Designing a minibinder for DNA-N1-methyladenine dioxygenase

Our target is DNA-N1-methyladenine dioxygenase from Gammaproteobacteria.

Here is its sequence: MEAFINRINLLPYDGQVNNLGIVIDYPSSLFYNLVTELPWQADIVTLFGKTHITTRQIVWMGDSNIDYQYSGHRRQTIPWTDTMFHVKQHVEQQLSALGIDANFNSCLLNYYPSGDDGMGYHDDDEKELGEQPVIASLSLGATRKFVFKHKKTQDKVELYLESGQLIVMHGDTQSFWKHSITKTKTVATGRISLTFRQIYSNNQS

And here is the starting binder: KTAEEILGIVVKHGLPGHSEEQKKRANELFDKYAVDGEITKEVAESFAEDYRKIFDFLDDDHFESFKADVEAN

Backbone model:
Amino acid sequence: MEAFINRINLLPYDGQVNNLGIVIDYPSSLFYNLVTELPWQADIVTLFGKTHITTRQIVWMGDSNIDYQYSGHRRQTIPWTDTMFHVKQHVEQQLSALGIDANFNSCLLNYYPSGDDGMGYHDDDEKELGEQPVIASLSLGATRKFVFKHKKTQDKVELYLESGQLIVMHGDTQSFWKHSITKTKTVATGRISLTFRQIYSNNQS
Amino acid sequence: KTAEEILGIVVKHGLPGHSEEQKKRANELFDKYAVDGEITKEVAESFAEDYRKIFDFLDDDHFESFKADVEAN
């Protein structure tokens, strides 16, 4: 029986998702360090002419010349910390072992303080990501349910992402599937999602 | 329920408002049902049912929880 199944596509069709397993030796220490050292800010939602400040926290990290708008607001990355730069390199090495080339210049970190926080179905379809983006998602902290839902067939693929677990979404995944992190009342502790992306812009070189 | 209260419920349930098309449709739906800036109890169910057409809920239980919050008080 094969010792690892990281080459199996978790999606039945219309995209590719690979589970690279637990790739962080000390995921609890990394989780604690990131929660305490990073300048977390609440995400903001505007609808119905009103503004709401969420309990979910975010950090945009990346190369120094990345500047684009999110939800009508200009956003700038903070520089890579030494820790996060090494995590980025490690993630890139894990992908390279599968023959997936990535040169990530950004990471969106989402901190979910408890199961009361989640993210509804969405895709990463921004123009700056290009076509068939390679997106790596590293989980730290509480195990959370992560669901892919096909935009047309409504087929679902459910995962339970553990601390230190890495997945990669590539191929046509963002064109055909949405994904979510399910809220739950049974998880009282926090989770960080580290979403590594390559942002293409005229100013990147 | 006021605009602010409905927005709070939308955020509580993790419903995205990132797409400009979804935001436009959600705002139009609020304006369709609102009376003096509020979603009243009389239209709350219809508002929630139509809101589901704009945004994907995880399952029926997720939607029923959202609907209950919109209908409450």

Every structure and binding effect here is a model prediction, so experiments might show something different.

If I have to sum up the prediction for our first candidate, A3V/L7K, in a word, it's worse. In the starting binder's first helix, A3 rests against target K50, and L7 nestles among target L47, F48, K50, T51 and H52. The candidate has no reliable pose, but I suspect lysine suits that partly greasy patch poorly. The starting design remains our best so far, the incumbent.

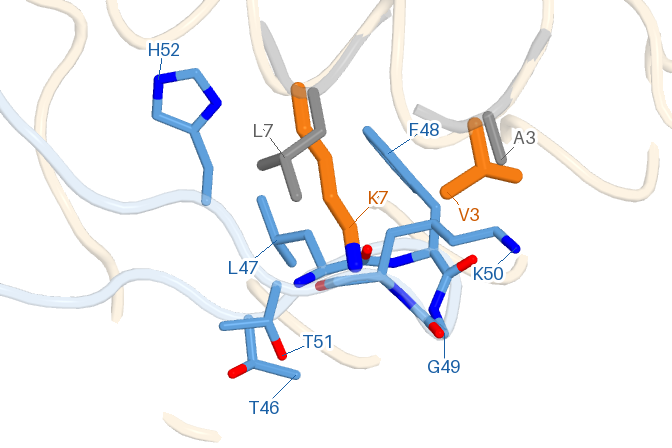
A3V/L7K is shown by target L47, F48, K50 and H52, with old side chains gray, new ones orange and target residues blue. Dashes in these pictures mark polar contacts in a single prediction; a bond that most other predictions lack is treated as absent in the text.

The model suggests that K23Q/H62Q leaves affinity higher than before. Binder position 23, in helix 2, leans on target L47 as either lysine or glutamine, and position 62, in helix 4, makes no lasting contact either way. The contacts don't explain the gain, but both substitutions go forward.

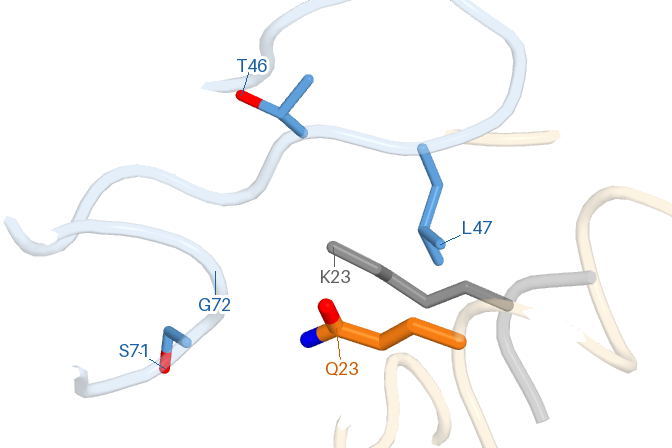
K23Q is shown with target T46, L47 and S71.

A note on A3G/L7N/F30Y: predicted binding goes down sharply. The binder's original residues meet the target stretch from L47 to H52, with F30 in helix 2 against target F48, and the model cannot place their replacements with confidence. Lost hydrophobic surface or a helix loosened by glycine could be responsible. We keep the incumbent.

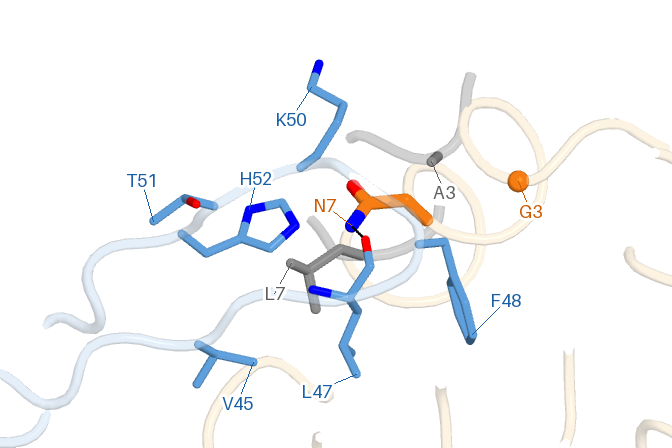
A3G and L7N appear with target L47, F48, K50 and H52.

Against the target, the L7E/L58F form is predicted to perform far worse than the incumbent. It puts a charge where binder L7 was packed, and enlarges loop residue L58, which lay against target Y121 with a backbone hydrogen bond to target K156. No dependable pose emerges, and either substitution could be at fault.

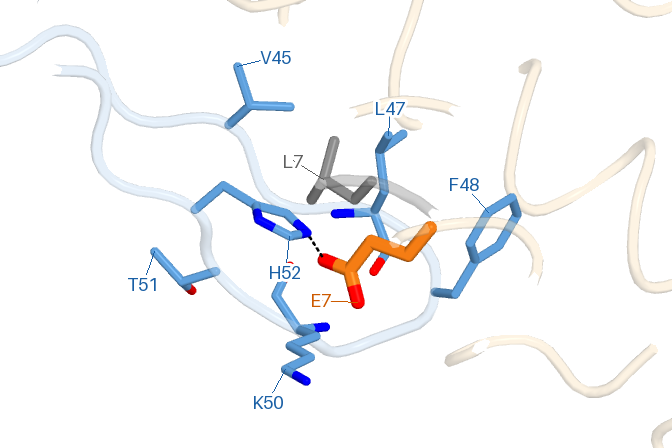
L7E is drawn with target L47, F48 and H52.

Benchmarked against the incumbent, N27D/Y51I ranks higher for predicted binding. In helix 2, D27 keeps asparagine's hydrogen bond to the backbone of target F48, and in helix 3, I51 only grazes that residue, as tyrosine did. Elsewhere, binder H18 gains a hydrogen bond to target D124, and binder A26 settles against target F48. The fit may be subtly improved, though I can't credit either substitution alone. We carry both forward.

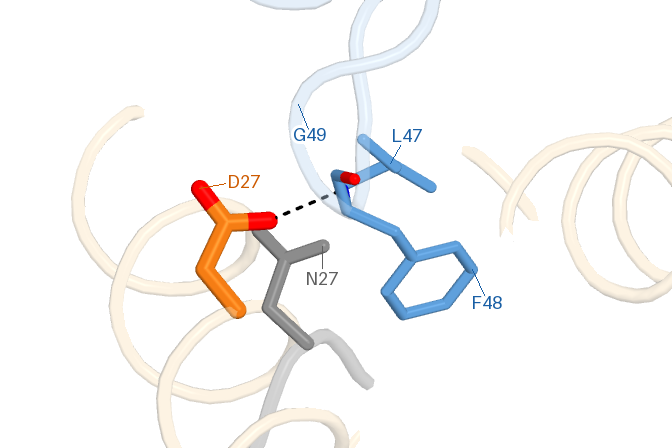
N27D is shown beside target L47, F48 and G49.

Carrying A3K/D59N, the modelled complex appears far less stable than the incumbent. Binder A3 sat against target K50, while loop residue D59 brushed target K156. With no trustworthy new pose, I can only infer that adding positive charge and removing negative charge near those lysines is unwelcome.

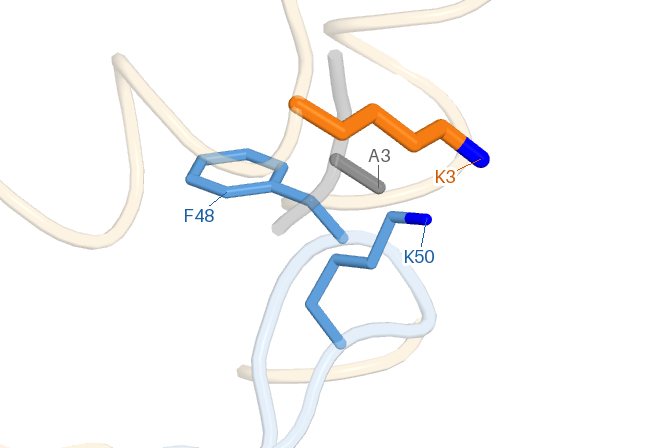
A3K appears with target F48 and K50.

If I sum up A26K/D27M, the prediction is much worse. These helix 2 neighbours both engaged target F48, A26 by packing and D27 through a hydrogen bond to its backbone. The candidate's placement is uncertain, but lysine needs more room than alanine, and methionine's side chain is a poor stand-in for that bond.

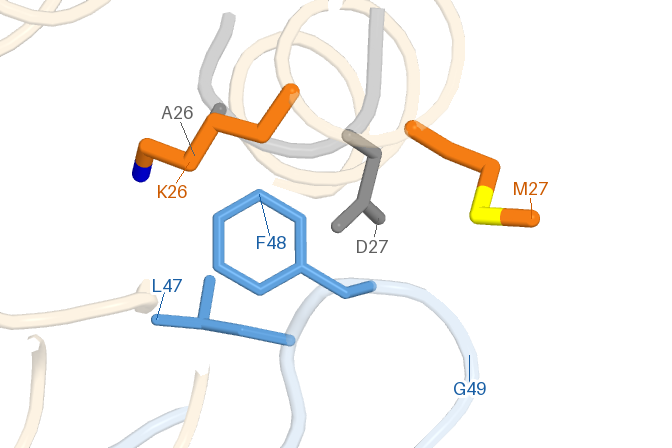
A26K/D27M is drawn with target L47, F48 and G49.

The model suggests that V10M leaves affinity lower than before. In helix 1, valine touched target F48, and methionine reaches target L47 as well. Binder P16 also picks up L47, but binder H18 loses its hydrogen bond to target D124. Perhaps the longer side chain nudges the neighbouring loop. We stay with valine.

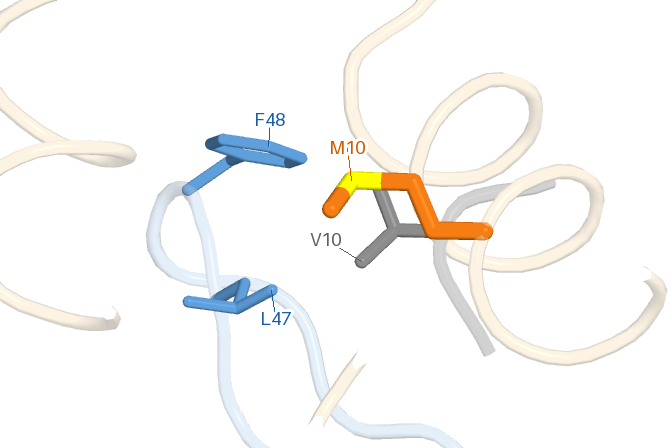
V10M is shown with target L47 and F48.

A note on L7A/K12Y/L58I: computed binding drops steeply. Binder A7 keeps only target F48 and H52 from leucine's patch, and binder V11 loses H52. In helix 1, Y12 trades a backbone hydrogen bond to target K183 for one to G120, and lies against target M119, G120 and K183. Binder I58 shifts to target H122, D123, K151 and K178. The new contacts apparently don't make up for the old.

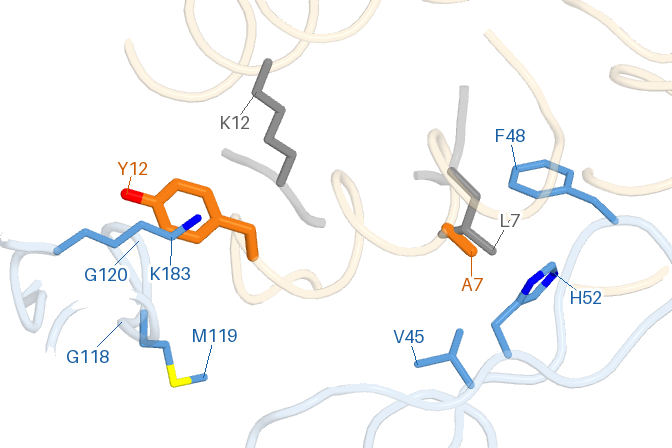
L7A and K12Y appear with target F48, H52, M119, G120 and K183.

Against the target, E4D/G14V is expected to perform far worse than the incumbent. Binder E4, in helix 1, only skimmed target K50, whereas loop residue G14 bonded backbone to backbone with target G120. The model finds no convincing pose. Glycine can adopt backbone shapes that valine resists, so G14V is my suspect, though it isn't tested alone.

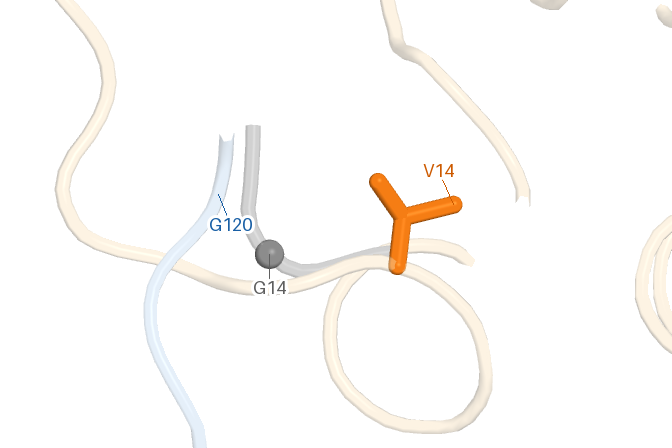
G14V is drawn beside target G120.

Benchmarked against the incumbent, D59E ranks far higher for predicted binding. Where aspartate hardly reached target K156, glutamate forms salt bridges with target K149 and K156, and both packs against and hydrogen bonds to target Y121. The extra methylene plausibly brings the charge within reach. Contacts also shift elsewhere: binder P16 gains target M119 and H122, while binder L7 and V10 leave target F48. This is our new incumbent.

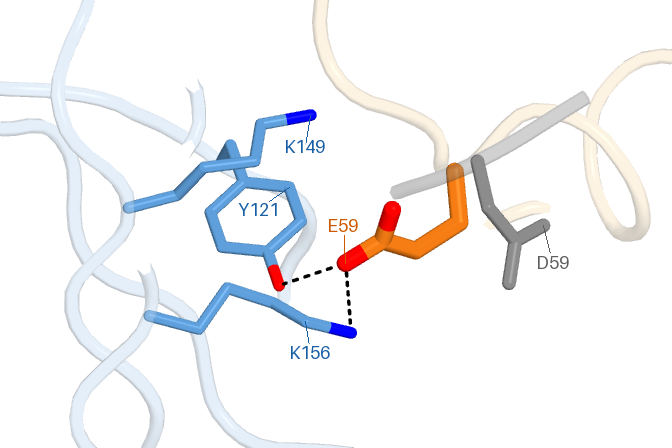
D59E is shown with target Y121, K149 and K156.

Carrying H18P/Q23M, the predicted complex appears less stable than the incumbent. Binder loop residue H18 lay against target L47 and S71, hydrogen bonding to the latter. Proline keeps only part of that bonding and packs instead against target Y70, M119 and H122. Binder M23 meets target L47 just as glutamine did, so the rearranged loop may be the cost.

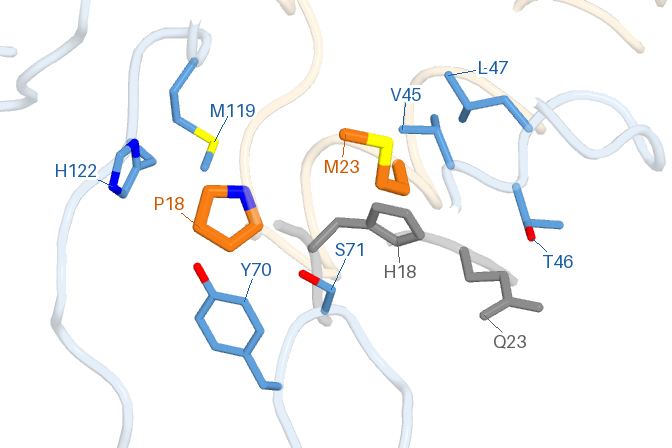
H18P/Q23M appears with target L47, Y70, S71, M119 and H122.

Summed up briefly, L58I/E59F is predicted to be far worse. Binder I58 now rests on target K151 and K178, where leucine only brushed Y121 and K149. Binder F59 spreads over target Y121 and a lysine-rich surface including K149, K151 and K178, but glutamate's salt bridges and hydrogen bond are gone. That surface probably prefers an acid to an aromatic ring.

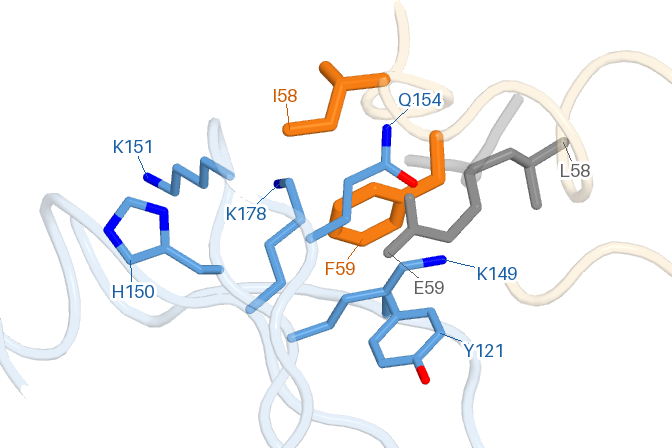
L58I/E59F is drawn with target Y121, K149, K151 and K178.

The model suggests that A26R leaves affinity much lower than before. Arginine touches target L47, as the incumbent's alanine does. But binder H18 and Q23 lose their packing on L47, and binder F47 comes off target F48, although Q23 gains a hydrogen bond to the backbone of target T46. I read this as a bulky residue displacing its neighbours.

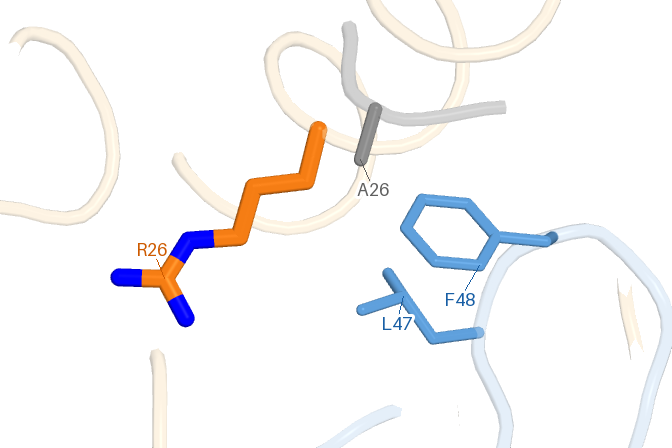
A26R is shown beside target L47 and F48.

A note on K12S/E49K/E59D: predicted binding goes up. Binder S12 preserves the backbone hydrogen bond to target K183, and position 49, in helix 3, has no persistent contact before or after. Binder D59 keeps its packing on target Y121 and the salt bridge to K156, but gives up the Y121 hydrogen bond and the K149 bridge. Meanwhile, binder D56 gains a salt bridge to target K178, and binder L7 regains target F48. Notice that this undoes D59E. The best acid length may depend on context, or the other substitutions may outweigh a loss. All three enter the incumbent.

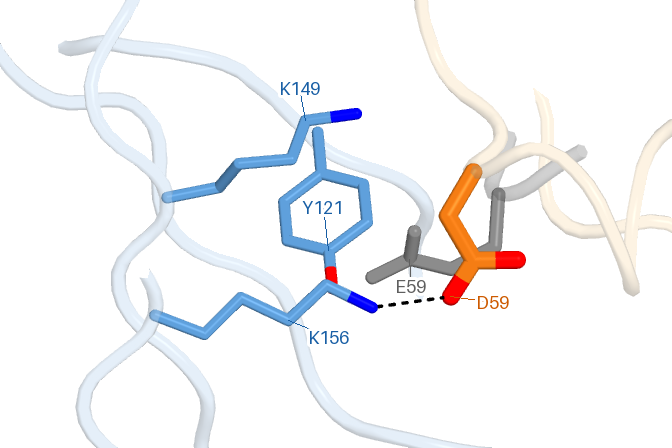
E59D appears with target Y121, K149 and K156.

Carrying A26M/F57T, the modelled complex appears far less stable than the incumbent. Binder loop residue F57 covered target G120 and bonded backbone to backbone with target Y121, whereas threonine turns to target K178. Binder M26 presses on target L47 and F48, which alanine only grazed, and binder F47, I51 and F55 lose their hold on that pair. Crowding and a displaced loop could both contribute.

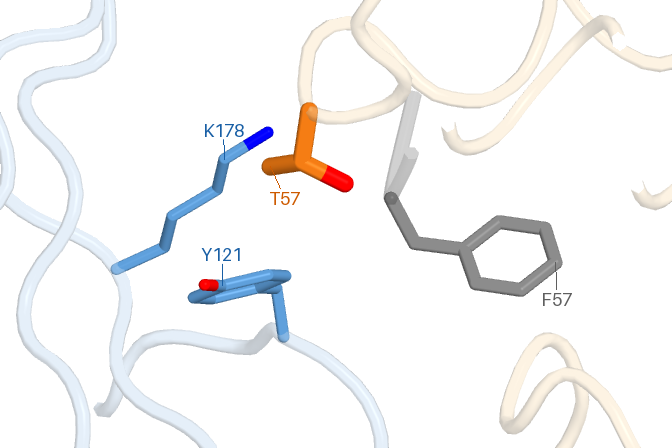
F57T is drawn with target Y121 and K178.

Our best design overall therefore carries K12S/K23Q/N27D/E49K/Y51I/H62Q. It is predicted to bind far better than the start, with a confidently modelled interface.

Here is its sequence: KTAEEILGIVVSHGLPGHSEEQQKRADELFDKYAVDGEITKEVAESFAKDIRKIFDFLDDDQFESFKADVEAN

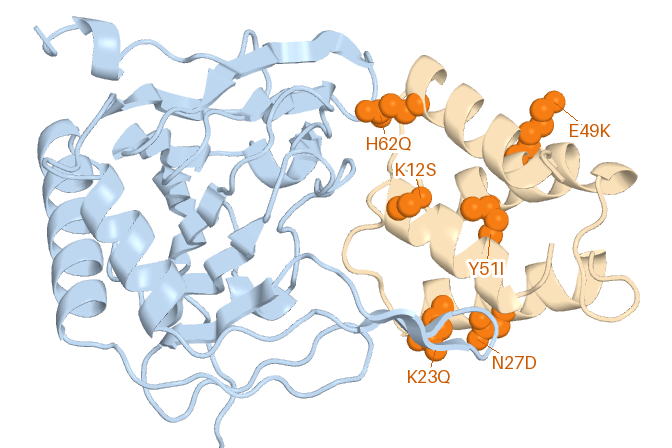
The whole final complex shows the target in pale blue and the binder in pale orange, with side chains that differ from the start as orange spheres.

So what does this target want? The predictions favor a hydrophobic cradle around target L47 and F48, built from binder I6, L7, F30, F47, I51 and F55, with V11 against target V45 and H52. At its edge they favor a small alanine at binder positions 3 and 26, valine at 10, glutamine at 23, and an aspartate at 27 that hydrogen bonds to the target backbone.

They also favor keeping the backbone-mediated bonds from binder S12, G14, H18 and F57 to target K183, G120, S71 and Y121, respectively. Facing the target's lysines, they favor acids at binder positions 56 and 59, with either aspartate or glutamate workable at 59.

The predictions argue against shrinking L7 or making it polar, adding bulk at 10, 14 or 26, putting proline at 18, and losing the ring at 57 or the charge at 59. Of those warnings, only V10M and A26R rest on single substitutions, and the rest are inferred from combinations.